Substitutions in an antibody against a gamma-butyrobetaine hydroxylase-like domain

A tyrosine that follows a pair of glycines stands out at this site, ringed by the antibody's heavy-chain loops. It belongs to the target, a gamma-butyrobetaine hydroxylase-like N-terminal domain-containing protein from Verrucomicrobiota. Every structure and binding outcome here is a prediction from a modelled interface, not a measurement.

Target sequence: MKPTDIQIIGEEMAIKWDNGDESFVRLAKLRKACPCAGCKGEMDVMGNLYKGPDRPYKLSSFRIRTIKYVGGYAIQPTWEDDHSSGLFAFDYLRAVADSPGDE

Starting antibody Fv: VH: QVQLVQSGAEVKKPGASVKVSCKASGYTFTSYAINWMRQAPGQGLEWMGWILPNNGKTTYADKFQGRVTFTLDTSISTAYMELSRLRSDDTAVYYCARDRLNADDNSDFDIWGQGTLVTVSS VL: DVVMTQSPLSLPVTLGQPASISCRSSQSYPPYIDNNTLHWYLQKPGQSPQLLIYELSNRFSGVPDRFSGSGSGTDFTLKISRVEAEDVGVYYCMQESVSSQTFGQGTKLEIK

This is the structural model for those sequences.
């Protein structure tokens, strides 16, 4: 399953999928789900966090400056806090958008 | 030392299939996507799709959907492209190229195979 | 589907003179989509394509500084400040989309 369109609408990312589905994910939720090692911390084989993320968030951490398409298999956001080290593969992007709300 | 080496030229009849190999060396095979392109004689480059060696996922350009299949043998760092139901207009040089899977890699199609000529003639 | 249109398709140039190649995308993107998904390749006679410029304006390793890329919106340009004999070949732009990759039709640079 892959996106056909991605838009930033207010504080959300709107995603159209090739099966006709649409997803809306809050940017703060997306940032907190960034898959890079600096954001995720380190986990054991059971997925338990044993070393926390490297840095605290700022307000600018939850605003996207730009989105780069990567190879047709991922997106790479650049956030307003200059963070750009996360590649969101489309399966992971869908899983984040579908997960219970992050408030 | 980083290179992609493709299998040799092939001559096929219409209706047959061809399988082109692309062997990687000098880098971690599962850290880069493999893209396939082709170039008909005197024509431009045409993207055919990609395969992700880390999980085996594929995407095919619409034009080739249903006729092309990408596969892997990660034990020998090799990707394969198979094109079926060949027609004379499938005569082309077929290329593999690698693409980044990592945010901090700054190269896109930085390494290409040498190309494999596939000739389809009766 | 995205279409990348190059001009000119044939570019005869006198040695030592500048050259400019244009690439236009059929897809207009919102301001938050990074135009830096545009790349340039050179295919010299009898060779595989080679990466020249990545992400709009960055020269790949070993590429001389006479090559530069620029652009915004749907309009992109590759410039060669002083053409040399080894610059002969076909130049392609390529843009990454959300789910695919699209090459321009190529610009053949020749020494006249």
């Amino acid at each position: 399953m892959k996106p056909t369109d991605i838009q930033i609408i207010g504080e959300e990312m709107a995603i159209k999928w090739d099966n006709g589905d649409e997803s809306f994910v809050r940017l703060a939720k997306l940032r907190k789900a960034c898959p890079c090692a600096g954001c995720k911390g380190e986990m054991d084989v059971m997925g338990n966090l044993y070393k926390g993320p490297d840095r605290p968030y700022k307000l600018s951490s939850f605003r996207i400056r730009t989105i780069k398409y990567v190879g047709g298999y991922a997106i790479q956001p650049t956030w307003e806090d200059d963070h750009s080290s996360g590649l969101f593969a489309f399966d992971y992007l869908r899983a984040v958008a579908d997960s219970p709300g992050d408030e | 030392q980083v290179q992609l080496v493709q299998s040799g030229a092939e001559v096929k009849k219409p209706g047959a299939s061809v399988k082109v190999s692309c062997k990687a060396s000098g880098y971690t095979f599962t850290s880069y996507a493999i893209n396939w392109m082709r170039q008909a004689p005197g024509q431009g480059l045409e993207w055919m799709g990609w395969i992700l060696p880390n999980n085996g996922k594929t995407t095919y350009a619409d034009k080739f959907q249903g006729r092309v299949t990408f596969t892997l043998d990660t034990s020998i760092s090799t990707a394969y492209m198979e094109l079926s139901r060949l027609r004379s207009d499938d005569t082309a040089v077929y290329y593999c190229a690698r693409d980044r899977l990592n945010a901090d890699d700054n190269s896109d199609f930085d390494i290409w195979g040498q190309g494999t000529l596939v000739t389809v003639s009766s | 589907d995205v279409v990348m249109t190059q001009s000119p398709l044939s570019l005869p140039v006198t040695l030592g003179q500048p050259a400019s190649i244009s690439c236009r995308s059929s897809q207009s993107y919102p301001p938050y989509i990074d135009n830096n998904t545009l790349h340039w390749y050179l295919q010299k006679p009898g060779q595989s394509p080679q990466l020249l410029i990545y992400e709009l304006s960055n020269r790949f390793s070993g590429v001389p500084d006479r090559f530069s890329g620029s652009g915004s919106g749907t309009d992109f340009t590759l410039k060669i400040s002083r053409v040399e004999a080894e610059d002969v070949g076909v130049y392609y732009c390529m843009q990454e989309s959300v789910s695919s990759q699209t090459f321009g039709q190529g610009t053949k640079l020749e020494i006249k």

Antibody residues carry H: or L: for the heavy or light chain, target residues have no prefix, and numbering is sequential along each chain. The tyrosine is Tyr73. Nearby, the light chain lies along the strand from Ile67 to Tyr69 and reaches the target's N-terminal segment. Each round alters the running best, initially the starting antibody, and is compared with it. Only improvements are carried forward.

Round 1. L:Val98→Trp is predicted to be harmful. This CDR-L3 valine nestles among Pro3, Thr4, Ile6 and Tyr69, whereas the tryptophan variant cannot be placed reliably on the target. The indole ring is probably too bulky for the space.

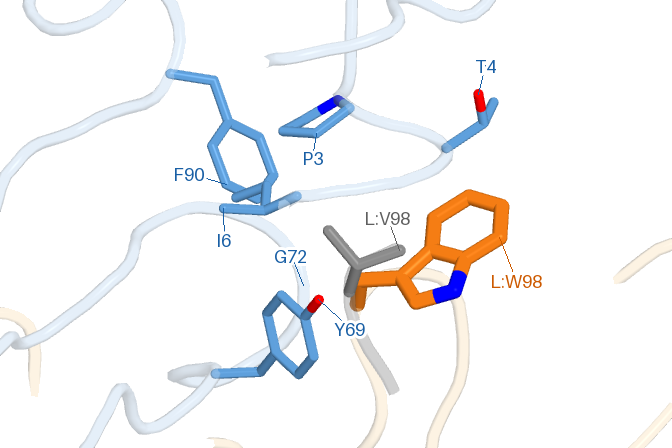
L:Val98→Trp, with the old side chain in gray, the new one in orange, and target residues including Pro3, Ile6 and Tyr69 in blue. Dashes in these pictures mark polar contacts in a single prediction; the text goes by what most predictions agree on, which may be fewer bonds.

Round 2. With H:Asn102→Ile/L:Glu96→Asp, the antibody is expected to be a weaker binder. The CDR-H3 asparagine only grazes Leu87, while the CDR-L3 glutamate hydrogen-bonds to the Gly71 backbone. Aspartate may be too short for that bond, but there is no dependable model of this complex, and either substitution could be responsible.

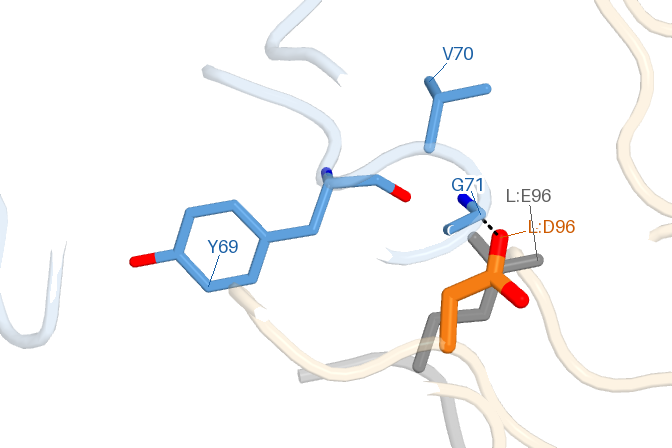
L:Glu96→Asp beside Tyr69, Val70 and Gly71.

Round 3. L:Tyr29→Arg/L:Tyr32→Asp makes the modelled interface deteriorate. In CDR-L1, L:Tyr29 rests on Tyr69, while L:Tyr32 lies against Gln7 and Ile8 and hydrogen-bonds to the backbones of Ile8 and Ile67. The variant finds no convincing binding position, suggesting that charged groups substitute poorly for at least one of these rings.

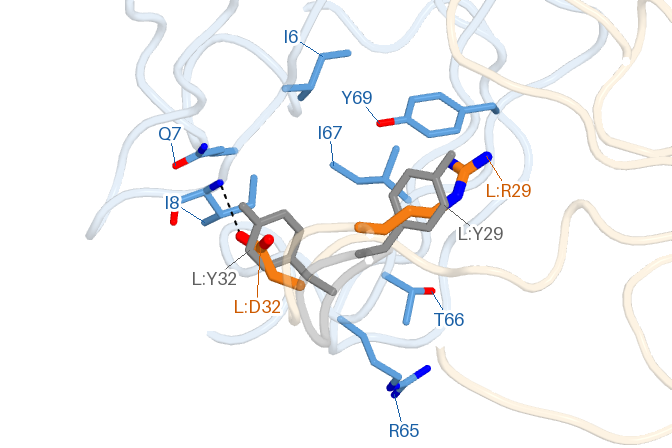
L:Tyr29→Arg/L:Tyr32→Asp with Gln7, Ile8, Ile67 and Tyr69.

Round 4. L:Glu55→Gln is predicted to be harmless, though no better. The salt bridge from this CDR-L2 position to Lys68 becomes a hydrogen bond, and L:Tyr32 loses its bond to the Ile8 backbone. A neutral polar partner seems sufficient for the lysine. Glutamate stays.

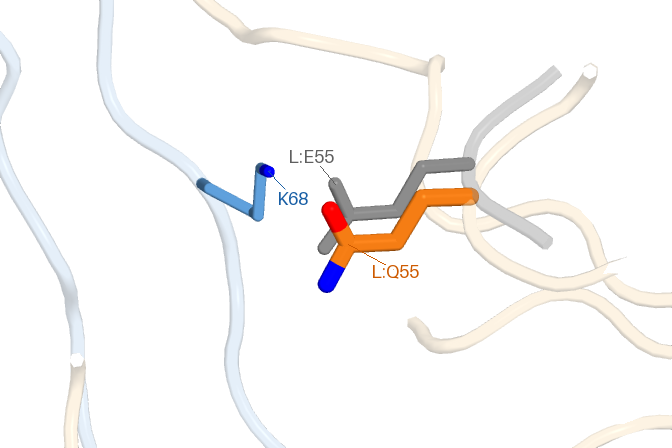
L:Glu55→Gln next to Lys68.

Round 5. L:Pro31→Leu leaves the modelled interface about as good as before. Both side chains merely brush Thr66, so this CDR-L1 position appears to contribute little directly.

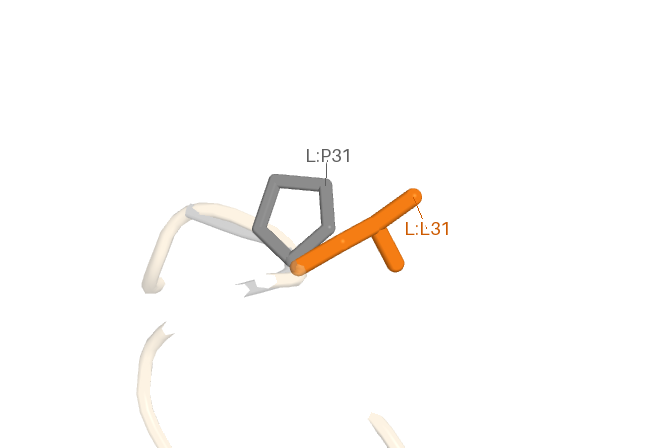
L:Pro31→Leu, with no target residue near enough to show.

Round 6. The H:Asn102→Asp/L:Val98→Asn variant is expected to be a weaker binder. The original asparagine hardly reaches Leu87, but the valine sits against Pro3, Ile6 and Tyr69. A polar amide may be costly on that largely nonpolar patch, although the new complex is too uncertain to inspect and the added charge could also matter.

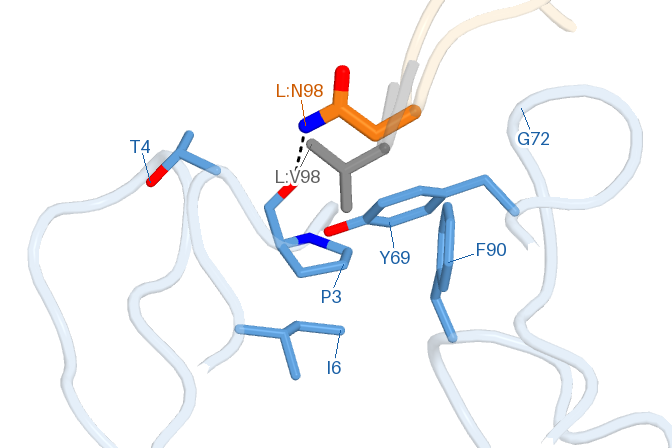
L:Val98→Asn among Pro3, Thr4, Ile6 and Tyr69.

Round 7. With L:Val98→Ile, the modelled interface improves. Isoleucine keeps valine's contacts with Pro3, Thr4, Ile6 and Tyr69 and also reaches Asp5. It has the same branching near the backbone and one more carbon, which plausibly fills the space more completely. This variant becomes the running best.

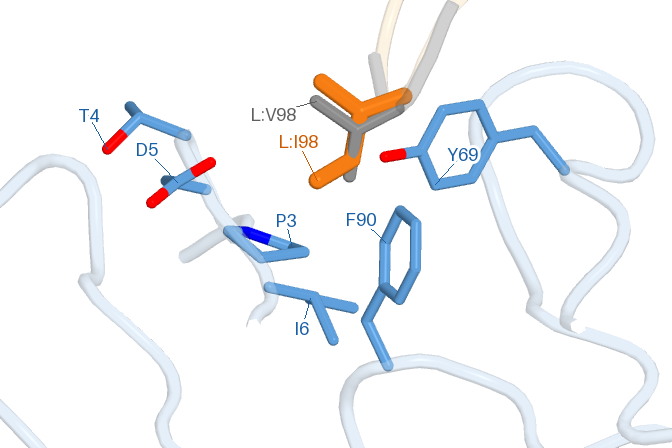
L:Val98→Ile with Pro3, Thr4, Asp5, Ile6 and Tyr69.

Round 8. L:Asp34→Gln is predicted to be neutral. Glutamine adds packing and a hydrogen bond with Thr66, while keeping the Lys68 contact and the main-chain bond to Ile67. This CDR-L1 position may work chiefly through its backbone, so extra side-chain contacts need not help. Aspartate stays.

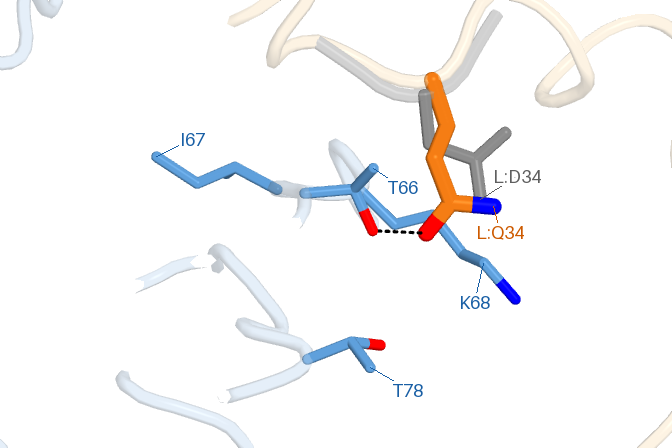
L:Asp34→Gln alongside Thr66, Ile67 and Lys68.

Round 9. L:Thr37→Gln is predicted to be helpful. In the running best, this CDR-L1 threonine leans only on Lys68. The longer glutamine also lies against Tyr69 and hydrogen-bonds to its backbone, probably anchoring the loop to the strand. Elsewhere, the H:Ala103 backbone gains a bond to Gln76, and L:Tyr32 leaves Gln7. The running best now carries L:Gln37 and L:Ile98.

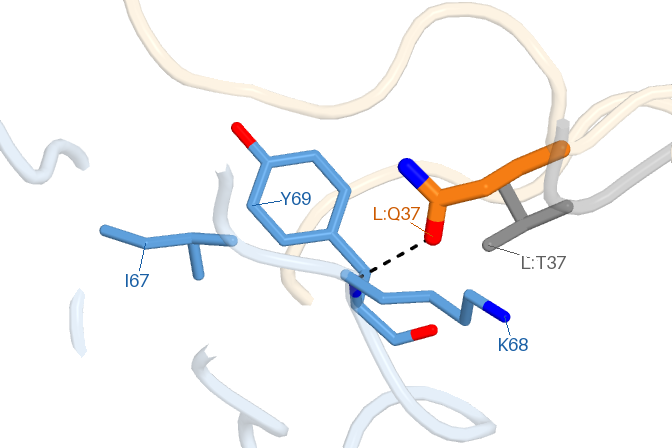
L:Thr37→Gln beside Ile67, Lys68 and Tyr69.

Round 10. The modelled interface deteriorates with L:Pro30→Ile. Proline skims Asp5 and Tyr69, and isoleucine is just as loosely engaged with Ile6 and Tyr69. However, the neighbouring L:Tyr29 loses its packing against Tyr69, which suggests that the rigid proline helps hold CDR-L1 in shape.

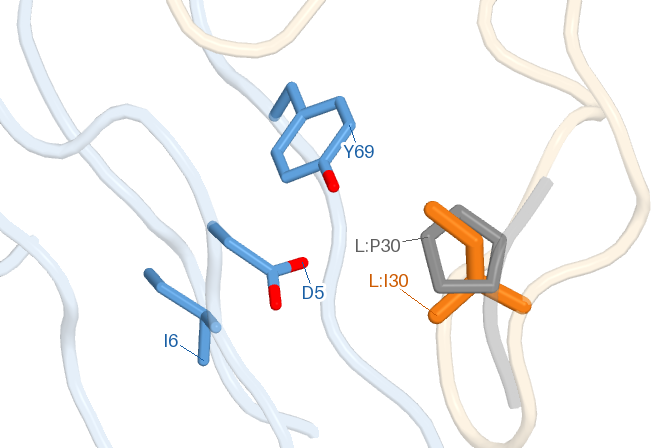
L:Pro30→Ile near Asp5, Ile6 and Tyr69.

Round 11. H:Leu101→Phe/L:Ser99→Asp is expected to give a weaker binder. Phenylalanine meets Tyr73 as leucine does, but where serine rests on Lys2, aspartate makes only glancing contact with Lys2 and Gly72. Placing an acid near a lysine thus yields no salt bridge here. The cost could come from either substitution.

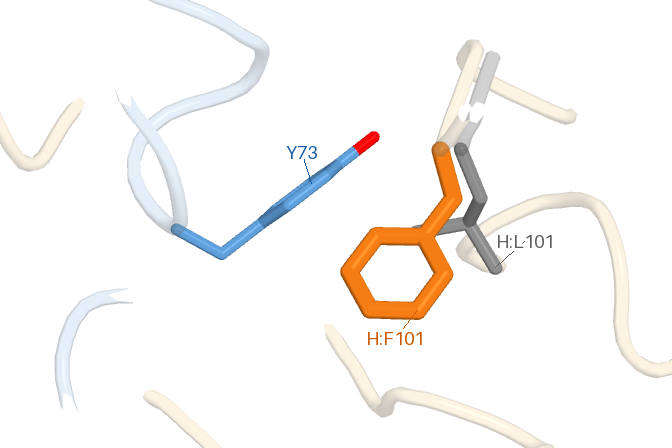
H:Leu101→Phe next to Tyr73.

Round 12. H:Ala33→Asn is predicted to be harmful. Both residues touch Tyr73 from CDR-H1, but with asparagine the tyrosine loses its hydrogen bond to H:Asp99 and gains one to the H:Leu101 backbone. The larger, polar side chain seems to disturb the arrangement around the ring.

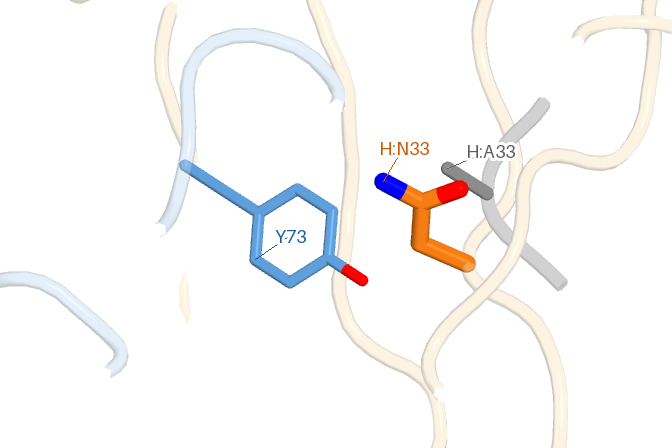
H:Ala33→Asn beside Tyr73.

Round 13. After H:Leu52→Thr, the modelled interface deteriorates. This CDR-H2 position contacts Tyr73 in both versions, so the contacts alone do not explain the result. The shorter, more polar threonine may cover the ring less well.

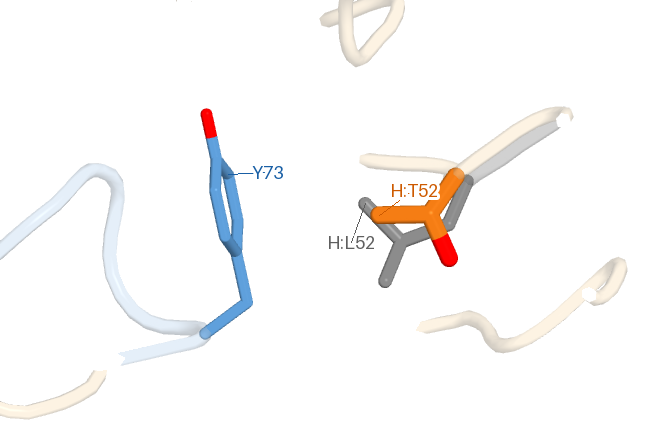
H:Leu52→Thr with Tyr73.

Round 14. A weaker binder is expected from H:Arg100→Lys/L:Ile98→Leu. In CDR-H3, lysine keeps arginine's Val70 contact and backbone bond to Tyr73, and remains near the like-charged Lys68, but loses the hydrogen bond to Gln76. Leucine retains isoleucine's contacts and adds Phe90. The lost bond is a plausible cause, though leucine's different branching cannot be excluded.

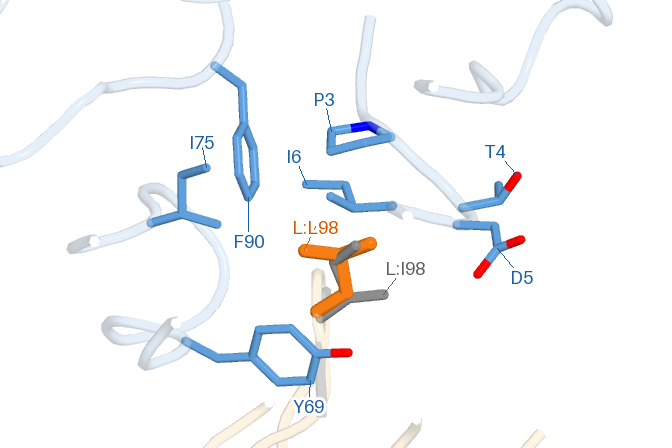
L:Ile98→Leu among Pro3, Ile6, Tyr69 and Phe90.

Round 15. H:Ala103→Arg is predicted to be very harmful. Alanine sits against Ser85 and bonds through its backbone to Gln76, whereas arginine finds no lasting partner. H:Arg100 also loses its hold on Val70 and Gln76. New bonds from H:Trp50 and L:Ser99 to the backbones of Gly72 and Pro3, respectively, do not compensate. The long, charged side chain probably displaces part of CDR-H3.

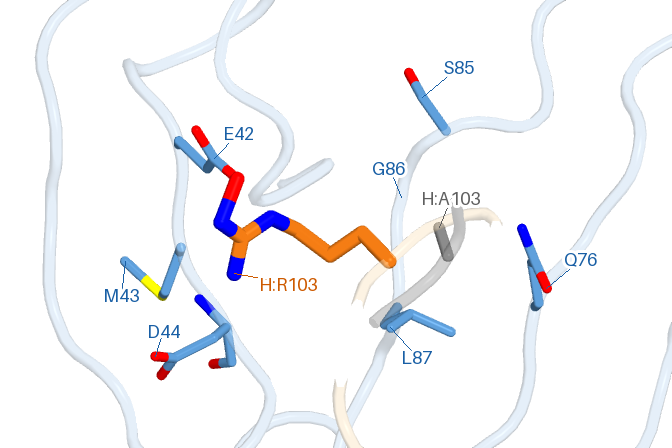
H:Ala103→Arg with Asp44, Gln76, Ser85 and Leu87.

Round 16. With H:Asn102→Met/L:Ile98→Met, the modelled interface deteriorates sharply. H:Met102 only grazes Leu87, as asparagine does, and L:Met98 loses isoleucine's contact with Ile6. Meanwhile L:Tyr32 gains a bond to the Ile6 backbone and packing against Gln7. Flexible methionine may fit the patch poorly, but these modest shifts neither explain so large a drop nor single out one substitution.

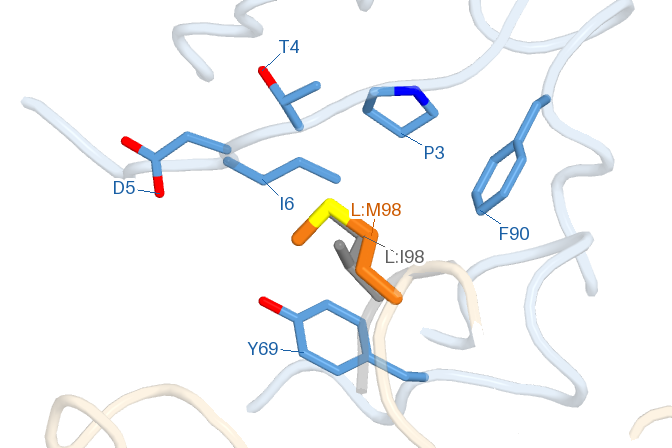
L:Ile98→Met near Pro3, Asp5, Ile6 and Tyr69.

Round 17. L:Gln37→Asn/L:Ser97→Gly is expected to produce a weaker binder. Asparagine keeps the Lys68 contact and the bond to the Tyr69 backbone but no longer packs against Tyr69. Glycine in CDR-L3 brushes Tyr69, like serine, and also Gly72. Although L:Tyr32 now meets Gln7 and L:Asp34 meets Thr66, the shorter amide's lost packing may matter more. The glycine could also contribute.

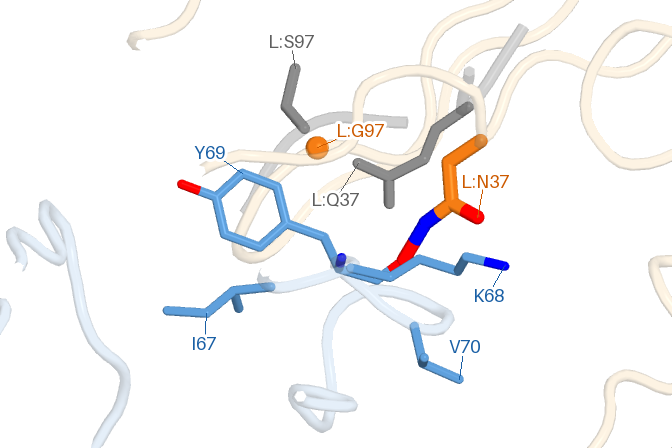
L:Gln37→Asn/L:Ser97→Gly alongside Lys68, Tyr69 and Val70.

Round 18. H:Trp50→Phe/L:Ser97→Gly is predicted to be helpful. In CDR-H2, phenylalanine still lies against Gly72 and Tyr73 but gives up tryptophan's hydrogen bond to the Gly71 backbone. Glycine again adds only a light touch on Gly72. These contacts do not explain the gain, though smaller residues might settle more easily around the target's glycine loop. Neither substitution is tested alone, and both are carried forward.

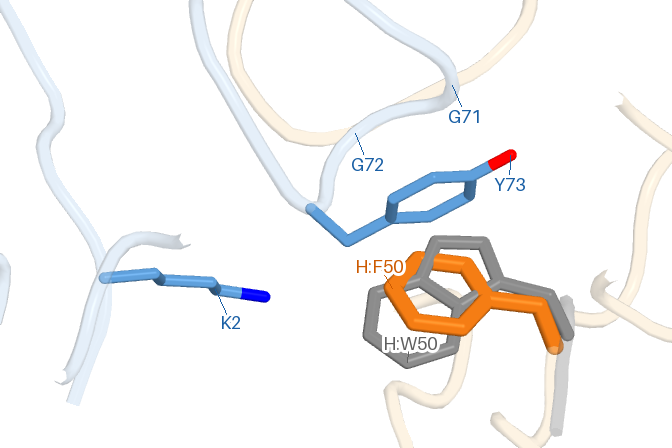
H:Trp50→Phe with Lys2, Gly71, Gly72 and Tyr73.

The overall best design carries H:Trp50→Phe/L:Thr37→Gln/L:Ser97→Gly/L:Val98→Ile. It is expected to be a much stronger binder than the starting antibody, and its interface is modelled with moderate confidence.

Final sequences: VH: QVQLVQSGAEVKKPGASVKVSCKASGYTFTSYAINWMRQAPGQGLEWMGFILPNNGKTTYADKFQGRVTFTLDTSISTAYMELSRLRSDDTAVYYCARDRLNADDNSDFDIWGQGTLVTVSS VL: DVVMTQSPLSLPVTLGQPASISCRSSQSYPPYIDNNQLHWYLQKPGQSPQLLIYELSNRFSGVPDRFSGSGSGTDFTLKISRVEAEDVGVYYCMQEGISSQTFGQGTKLEIK

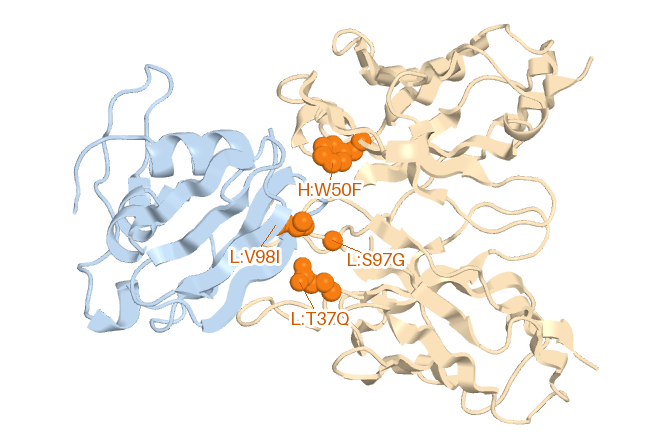
The whole final complex, with the target in pale blue, the antibody in pale orange, and side chains that differ from the start as orange spheres.

The predictions favor a binder that encloses Tyr73 while following the strand from Ile67 to Tyr69. Around Tyr73, that means a small H:Ala33, a nonpolar H:Leu52, an aromatic H:Phe50 (favored together with L:Gly97) and a hydrogen bond from H:Asp99. Along the strand, they favor L:Gln37, long enough both to pack against Tyr69 and to bond to its backbone, with L:Pro30 and the CDR-L1 tyrosines retained. The patch formed by Pro3, Ile6 and Tyr69 is best served by the medium-sized, branched L:Ile98. Near Gln76, the models favor keeping H:Arg100 and a small H:Ala103.

They tolerate the substitutions tried at L:Pro31, L:Asp34 and L:Glu55 without rewarding them. They disfavor a long, charged residue in place of H:Ala103, a bulky ring at the L:Ile98 position, polar replacements for H:Ala33 or H:Leu52, and trading both CDR-L1 tyrosines at the interface for charged residues.